A phenylalanine on a loop of the target sits right against the tail end of the binder, offering a broad aromatic face to lean on. The target is a MurNAc-LAA domain-containing protein from Deinococcus, and the binder is a helical miniprotein of 65 residues. All structures here are computed, and every effect on binding is a judgement from the modelled interface rather than a measurement.

Target sequence: MTKYREKIIVLDPGHGSTRGVLGYDPGCVHGDRTEADANLEMAVTLKFLLVGRGFRVVLTHDGNDGPKPDLSWRTRMAAGLGAAALISLHWDMVFKPSRHRSGVYHAPGEPSRRLAQLIAPTLKQGAASWCEPSSHSRFKGLYIDAFPDSRPAVMIEFDSLMHAPPTGTAGKAARIAMLTPIADAIARAL

Starting binder: MTLEELFKELEKHAYSGNFEEFWKYFIELKEKVSKEDTDEAYDIYKRAEELFKVNFPDYFQDYFI

The predicted pose of the binder on its target:
């Protein structure tokens, strides 16, 4: 029996604006696809799955048709809402189509590390998916690090964008399959 | 435009400090590299990333996270 939870989860579809808008940030690109649009599709699907598990879910932005929200603002708004978790969603680019890369960076603090450890094995590479503190990223830290240490903040790198499920209805079942164990991990940790 | 021509545009706008034009050509280069999908294209992309990092460090982290 699903029951309502009072907890808020903030989802951050990484990057995000359309071509032609000043400050356009598609993330990585592959063919006609942008990471920003693929991130938004994952966020919308994950929201659906988490609402079904009784959470309130807020996206940092629900479309890519305007200016992208600043990175630091994404974290501040999640903290200001009293979010129980901040989940950033990304795809990566590996330059060989046969390669897969999946993993989770986590903010400082035990809750973030614990949630990342639950999520990373569910990703494409399974146990080979990385699970690392954000300090190990190429930037030696991530904007999610400013989220309060007592609650989890993670950044998921699903795989290379070239392996993302197809856009729209054609990819819906695959997105649900990828995101169901992640929604379960989040529910287990909160 | 070829990848070499795109890279020359990046250098031009990096030298002049024109981030808006730089970013426009950077997006085009990123898209063309992805489409060509060759080791030579990826080498050009890595040079473009370094050019971005060196000349526009304040923007680099914001756009590459």
């Amino acid at each position: 029996m699903t029951k309502y939870r009072e907890k808020i989860i903030v989802l951050d579809p990484g990057h995000g604006s359309t071509r032609g808008v000043l400050g356009y940030d598609p993330g990585c690109v592959h063919g006609d696809r942008t990471e920003a649009d693929a991130n938004l599709e994952m966020a919308v699907t994950l929201k659906f799955l988490l609402v079904g598990r009784g959470f309130r879910v807020v996206l940092t932005h629900d479309g890519n048709d305007g200016p992208k929200p600043d990175l630091s603002w994404r974290t501040r708004m999640a903290a200001g809402l009293g979010a129980a978790a901040l989940i950033s969603l990304h795809w990566d680019m590996v330059f060989k189509p046969s390669r897969h890369r999946s993993g989770v960076y986590h903010a400082p603090g035990e809750p973030s590390r614990r949630l990342a450890q639950l999520i990373a094995p569910t990703l494409k590479q399974g146990a080979a998916s990385w699970c690392e503190p954000s300090s190990h990223s190429r930037f030696k830290g991530l904007y999610i690090d400013a989220f309060p240490d007592s609650r989890p903040a993670v950044m998921i790198e699903f795989d290379s964008l070239m392996h993302a499920p197809p856009t729209g209805t054609a990819g819906k079942a695959a997105r649900i399959a990828m995101l169901t164990p992640i929604a379960d991990a989040i529910a287990r940790a909160l | 435009m070829t990848l070499e021509e795109l890279f020359k545009e990046l250098e031009k706008h990096a030298y002049s400090g024109n981030f808006e034009e730089f970013w426009k050509y950077f997006i085009e280069l990123k898209e063309k590299v992805s489409k060509e999908d060759t080791d030579e294209a990826y080498d050009i992309y890595k040079r473009a990333e370094e050019l971005f990092k060196v000349n526009f460090p304040d923007y680099f982290q914001d756009y590459f996270i």

That phenylalanine is F139, and the binder's fourth helix and C-terminal residue gather around it. The second helix follows the target loop from R19 to H30, while the third faces the target's F95 and R138. Each trial modifies the parent, meaning the best design so far, and is compared with it.

We begin with S34K in the second helix, where the serine hydrogen-bonds to the target's H30 and the backbone of V29. Predicted affinity decreases, and the parent stays. The variant cannot be placed reliably on the target, so its contacts are unknown. A long, charged lysine probably cannot stand in for a short hydroxyl group so close to the loop.

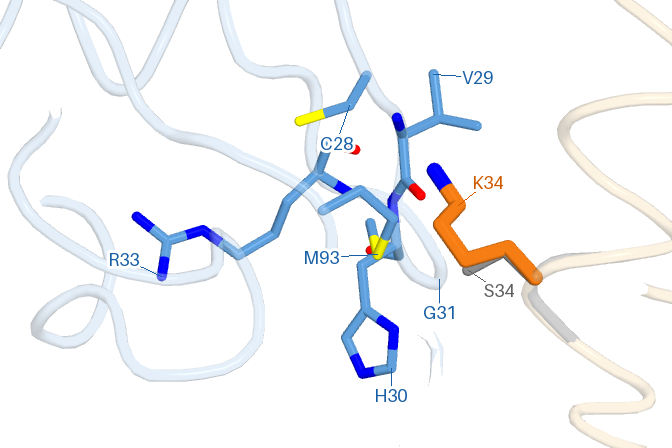
S34K laid onto the parent's pose near target V29, H30 and G31, with the old side chain gray, the new one orange and target residues blue. Only one of the repeated predictions is pictured each time, with dashes for its possible hydrogen bonds; the text counts only contacts that most of the models share.

The next trial combines D39E, E49Y and D62Y. These acids form salt bridges with the target's K96, R138 and K68, respectively, and D62 also reaches K68 through its backbone. The modelled interaction gets weaker, so the set is dropped. No trustworthy binding mode emerges. The tyrosines remove charges that complement a basic surface, a plausible cost, but no single substitution can be blamed.

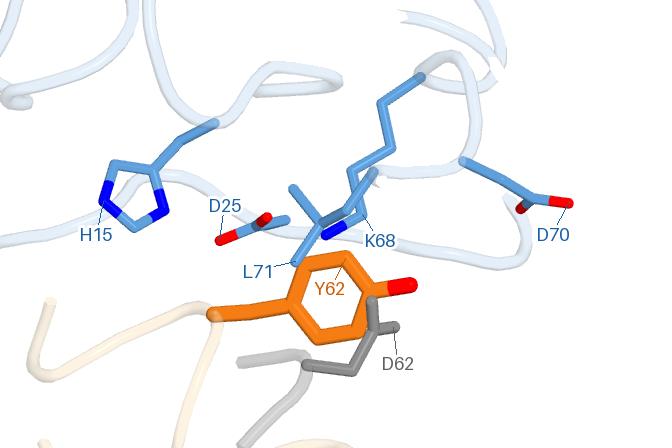
D62Y with target H15, D25, K68 and L71.

S34I puts a branched hydrocarbon in place of the serine that bonds to target V29 and H30. This is predicted to impair binding and is not kept. Again the complex is too uncertain to read. Isoleucine and lysine are both larger than serine and lack its hydroxyl, which suggests a need for something small and polar.

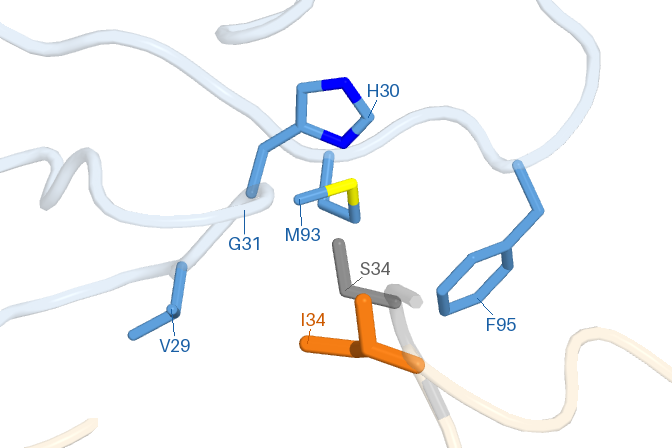
S34I beside target V29, H30, M93 and F95.

F60L, in the fourth helix, replaces a ring resting against target F139. Predicted affinity is essentially unchanged, and the parent is retained. Leucine only grazes F139, but the binder's Q61 picks up contact with target L71 and a hydrogen bond to the Y143 backbone, perhaps making up the difference.

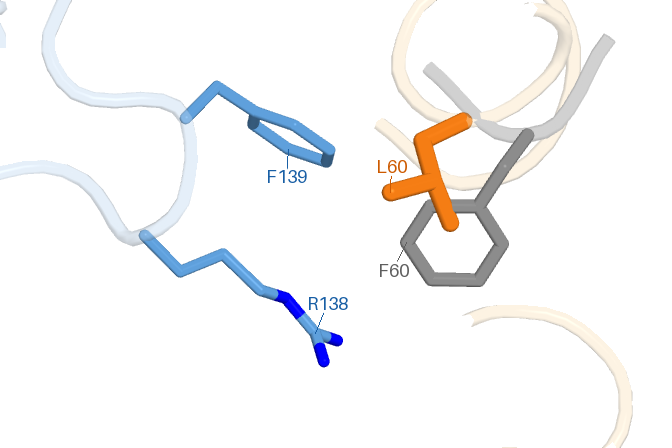
F60L next to target R138 and F139.

D37Q alters the loop between the second and third helices, where the aspartate just brushes target F95 and P97. The modelled interaction gets stronger, making this the parent. Glutamine merely skims target H30, while the binder's Y63 gains contact with target G23. Removing a charge at the rim may help, but these contacts offer no clear explanation.

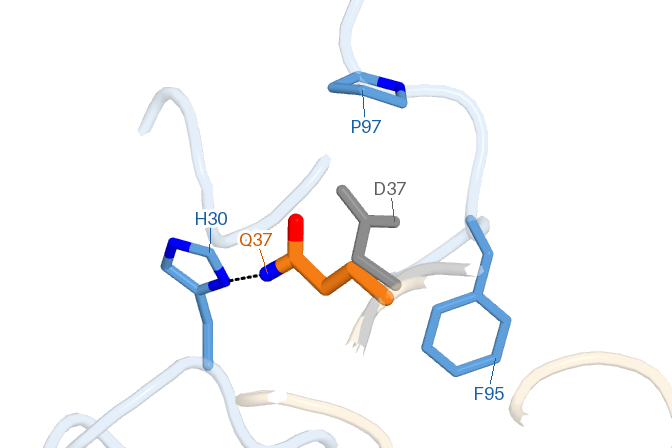
D37Q among target H30, F95 and P97.

E49A trims the third-helix glutamate that pairs with target R138. Predicted affinity decreases sharply, and the glutamate stays. The variant has no dependable placement on the target. With only this side chain changed, the likeliest reading is that the salt bridge helps fix the binder in position.

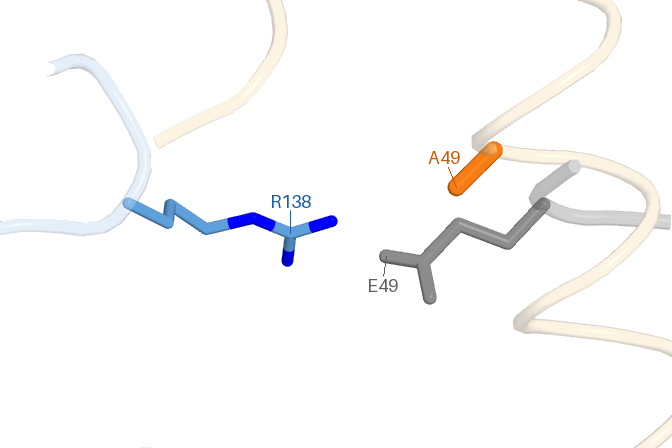
E49A opposite target R138.

E31F, in the second helix, exchanges another glutamate, this one paired with target R19, for an aromatic ring. It is predicted to improve binding greatly and is carried forward. The ring lies against target R19, V29 and T34, and the binder's K35 now meets target G31 and forms a salt bridge with D32. Binder contacts from I27 to target P26 and from Y63 to target G23 lapse. Arginine offers a flat head and a hydrocarbon stem as well as a charge, so covering this patch probably pays more than the ion pair did.

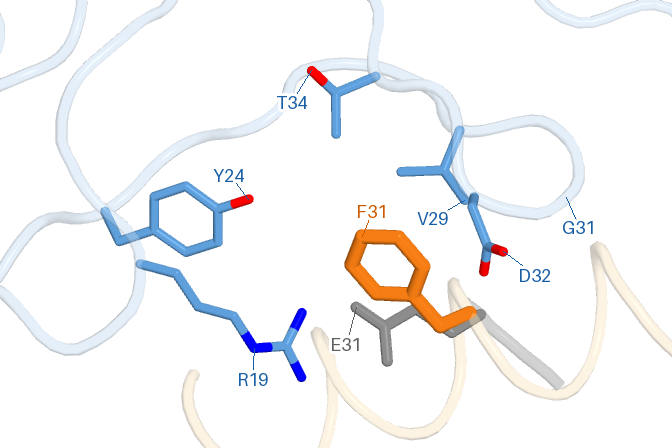
E31F with target R19, V29, D32 and T34.

W23H, Y63M and I65Q come together. The tryptophan hydrogen-bonds to the backbone of target Y24, and the tyrosine leans on target D25. The terminal isoleucine sits among target H90, F139, L142, Y143 and M155, its backbone bonded to H15. Predicted affinity increases, and all three enter the parent. Histidine keeps the Y24 bond and fits against G23 and Y24, while methionine covers G23 and D25 and takes over the backbone bond to H15. Glutamine nestles among L71, F139, L142 and Y143, bonding to the Y143 backbone as the binder's Q61 stops doing so. Slimmer side chains at 23 and 63 may follow the loop more closely, though the credit cannot be divided.

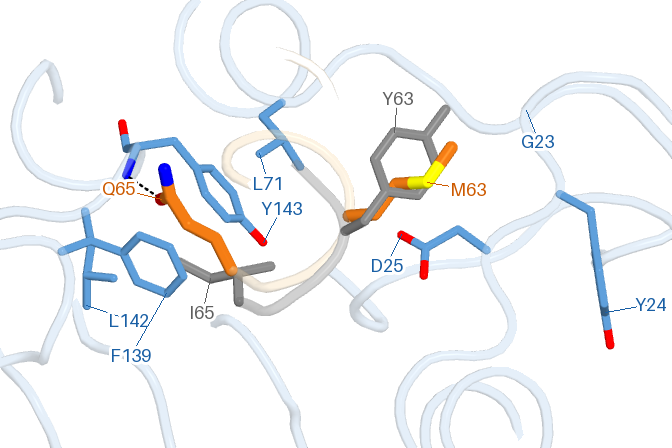
I65Q and Y63M with target G23, Y24, D25, L71, F139, L142 and Y143.

In the following trial, E20N, Y42N and D62F replace residues that contact target L22, F95 and K68, in that order. The modelled interaction gets much weaker, and none is adopted. N42 still reaches F95, but N20 hardly meets L22, and F62 gives up K68 for a glancing touch on L71. The binder's M63 also loses target H15 and G23. The missing salt bridge is a reasonable suspect, though the other substitutions may contribute.

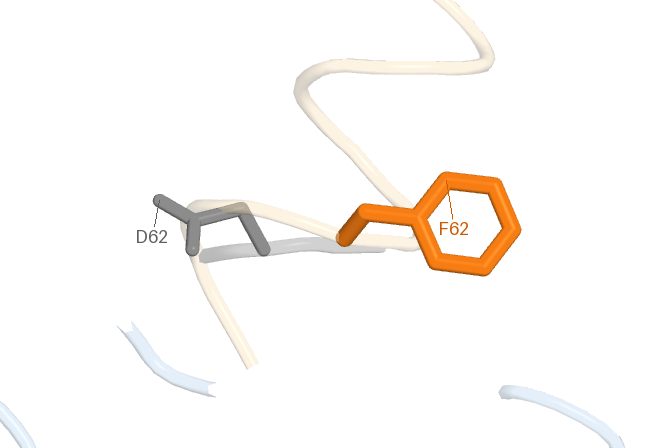
D62F, with the parent laid onto the new pose and no target residue near enough to draw.

M63W enlarges the methionine lying on target G23 and D25, whose backbone bonds to H15. Predicted affinity decreases, so methionine remains. Tryptophan preserves those contacts and even adds a hydrogen bond to the Y24 backbone, while the binder's F31 loses target R19. The bulky ring may shift the binder at a cost elsewhere, but the local contacts do not explain the decline.

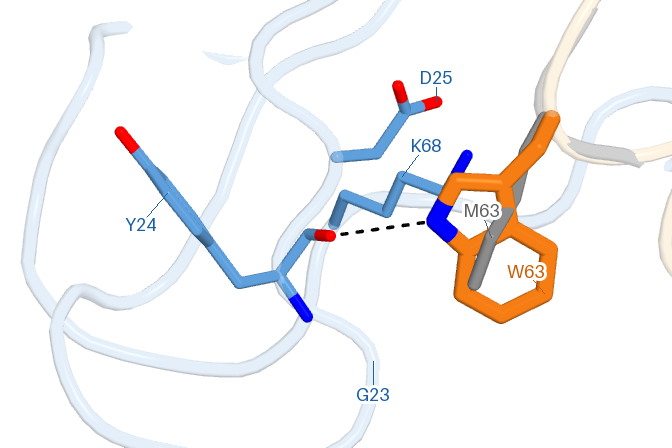
M63W against target G23, Y24, D25 and K68.

K30A, Y42F and E49T are tried as a set. The lysine lies along target V29 and bonds to the G27 backbone, the tyrosine rests on target F95, and the glutamate pairs with target R138. Together they are predicted to impair binding and are discarded. F42 keeps F95, but A30 scarcely reaches V29 and T49 has no lasting partner. Losing R138 fits the E49A result, although the lysine's lost hydrogen bond could also matter.

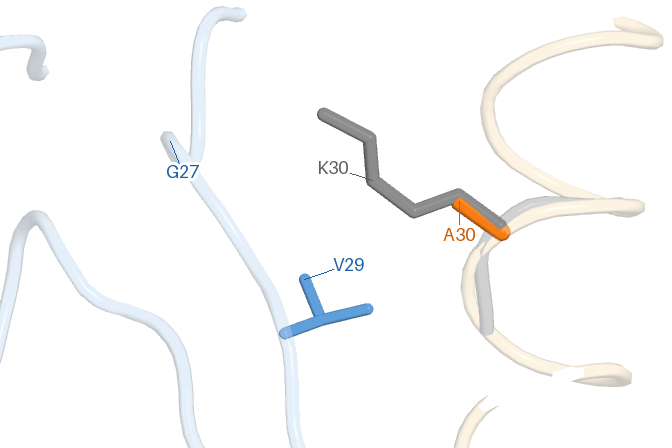
K30A near target G27 and V29.

F64T swaps a fourth-helix ring on target F139 for a small polar group. The modelled interaction gets weaker, and the parent stands. Threonine still touches F139, but the binder's neighbouring M63 lets go of target H15 and D25. The phenylalanine probably helps seat this whole end of the helix.

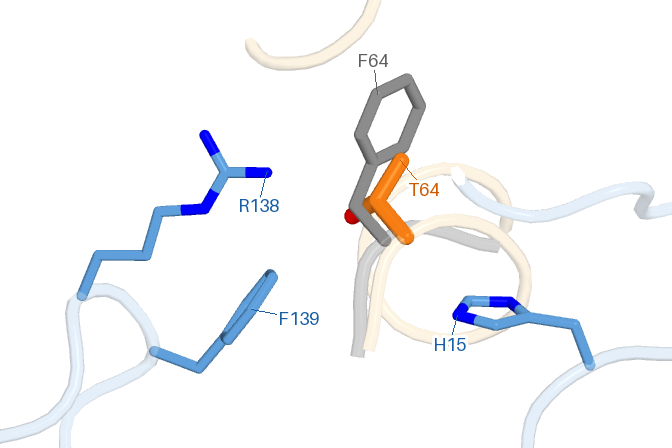
F64T with target H15, R138 and F139.

E20K reverses the charge of a second-helix residue lying against target L22. Predicted affinity holds about level, and the substitution is not taken up. Lysine makes the same contact, which suggests that L22 uses the hydrocarbon stem common to both side chains.

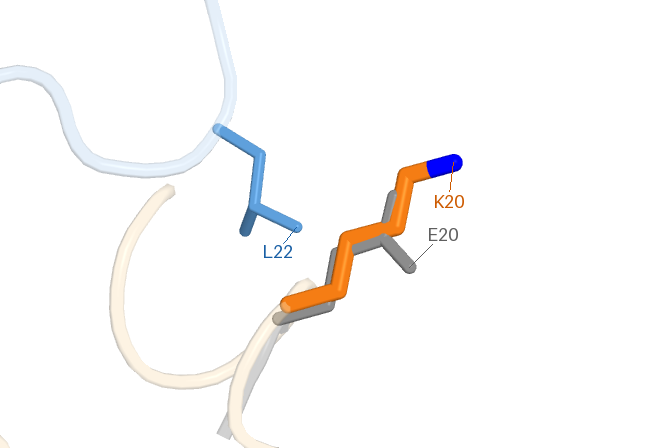
E20K beside target L22.

S34L, K35R and K46E follow. In this parent the serine fits against target V29 and H30 and hydrogen-bonds to G31, K35 touches target G31 and pairs with D32, and K46 lies on target F95. Predicted affinity decreases steeply, so the parent is unchanged. Leucine contacts V29, M93 and F95 but forfeits the G31 bonds, arginine fails to keep the salt bridge, and glutamate loses F95. This agrees with the earlier results at 34, without isolating that position.

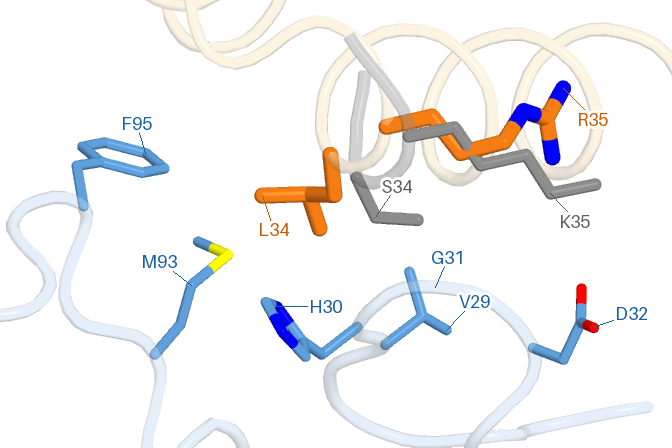
S34L and K35R with target V29, H30, G31, D32, M93 and F95.

I27G, F60W and D62N change an isoleucine on target Y24 and P26, a phenylalanine on target F139, and the aspartate paired with target K68. The combination is predicted to impair binding severely and is set aside. Tryptophan spans R138 and F139, but glycine makes no stable contact and asparagine loses K68. The binder's F31 also slips off target D32 and T34. Glycine tends to destabilize helices, so a looser second helix may compound the lost packing and charge.

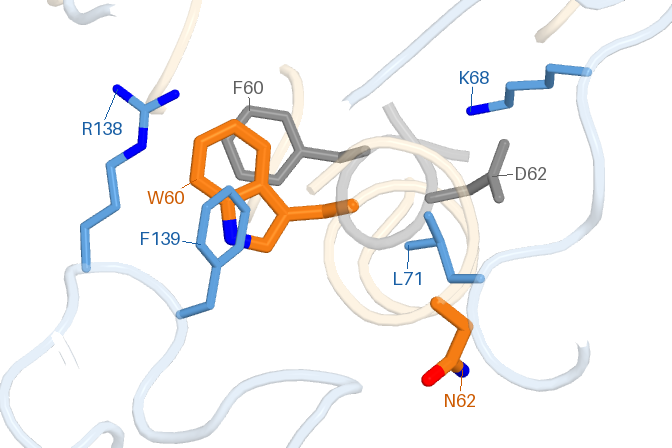
F60W and D62N with target K68, L71, R138 and F139.

Q61I puts a hydrophobe where a fourth-helix glutamine touches target F139. The modelled interaction is about as strong as before, and glutamine is kept. Isoleucine meets F139 too, so this contact seems not to need the amide.

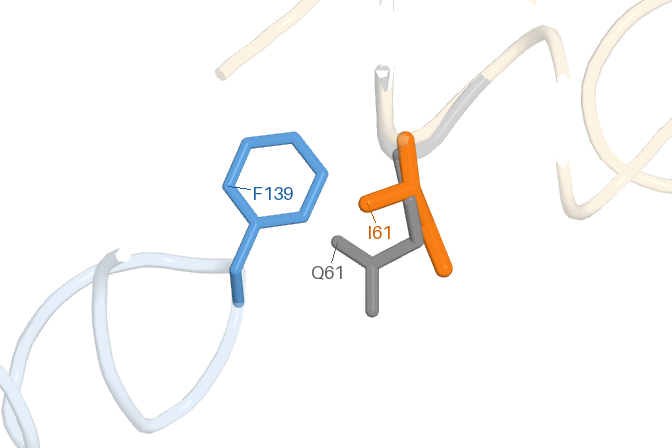
Q61I next to target F139.

Q65N shortens the terminal residue, which sits among target L71, F139, L142 and Y143 and bonds to the Y143 backbone. Predicted affinity decreases, leaving the parent in place. Asparagine keeps that bond and adds one to the G141 backbone, but no longer presses against Y143, and the binder's M63 loses target G23. The extra reach of glutamine is probably worth more than the added hydrogen bond.

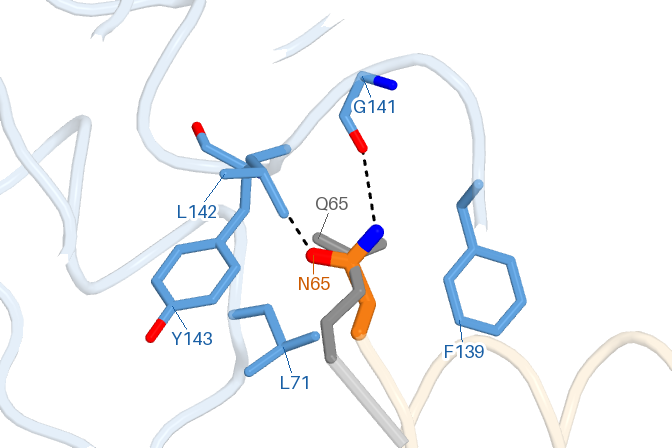
Q65N among target L71, F139, G141, L142 and Y143.

The best design overall carries W23H, E31F, D37Q, Y63M and I65Q. Its interface is modelled with confidence, and it is predicted to bind far better than the starting design.

Final binder: MTLEELFKELEKHAYSGNFEEFHKYFIELKFKVSKEQTDEAYDIYKRAEELFKVNFPDYFQDMFQ

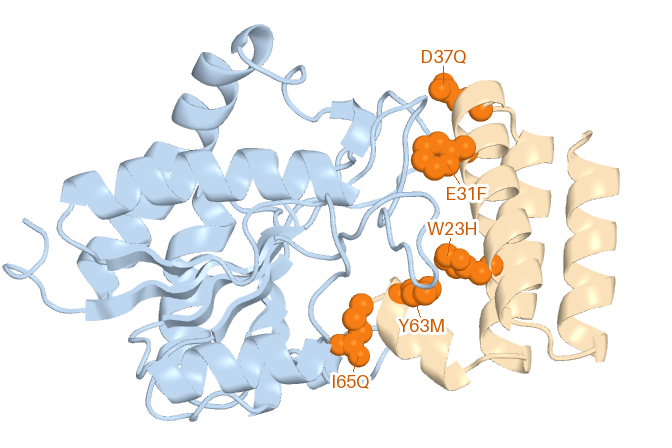
The final complex, with the target pale blue, the binder pale orange and side chains that differ from the start as orange spheres.

For this target, the predictions favor an aromatic ring at binder position 31, covering target R19, V29 and T34, and a small hydroxyl-bearing residue at 34 against the V29 to G31 stretch. They favor glutamate at 49 for target R138 and, on evidence from combined substitutions only, aspartate at 62 for target K68. At the C-terminal end they prefer methionine at 63 along the target's G23 to D25 loop, phenylalanine at 64 on target F139, and glutamine at 65, long enough to lie against target Y143 while bonding to its backbone. Binder positions 20, 60 and 61 look more forgiving. What they argue against is bulk at 34, tryptophan at 63, smaller side chains at 64 or 65, and removal of the acid facing R138.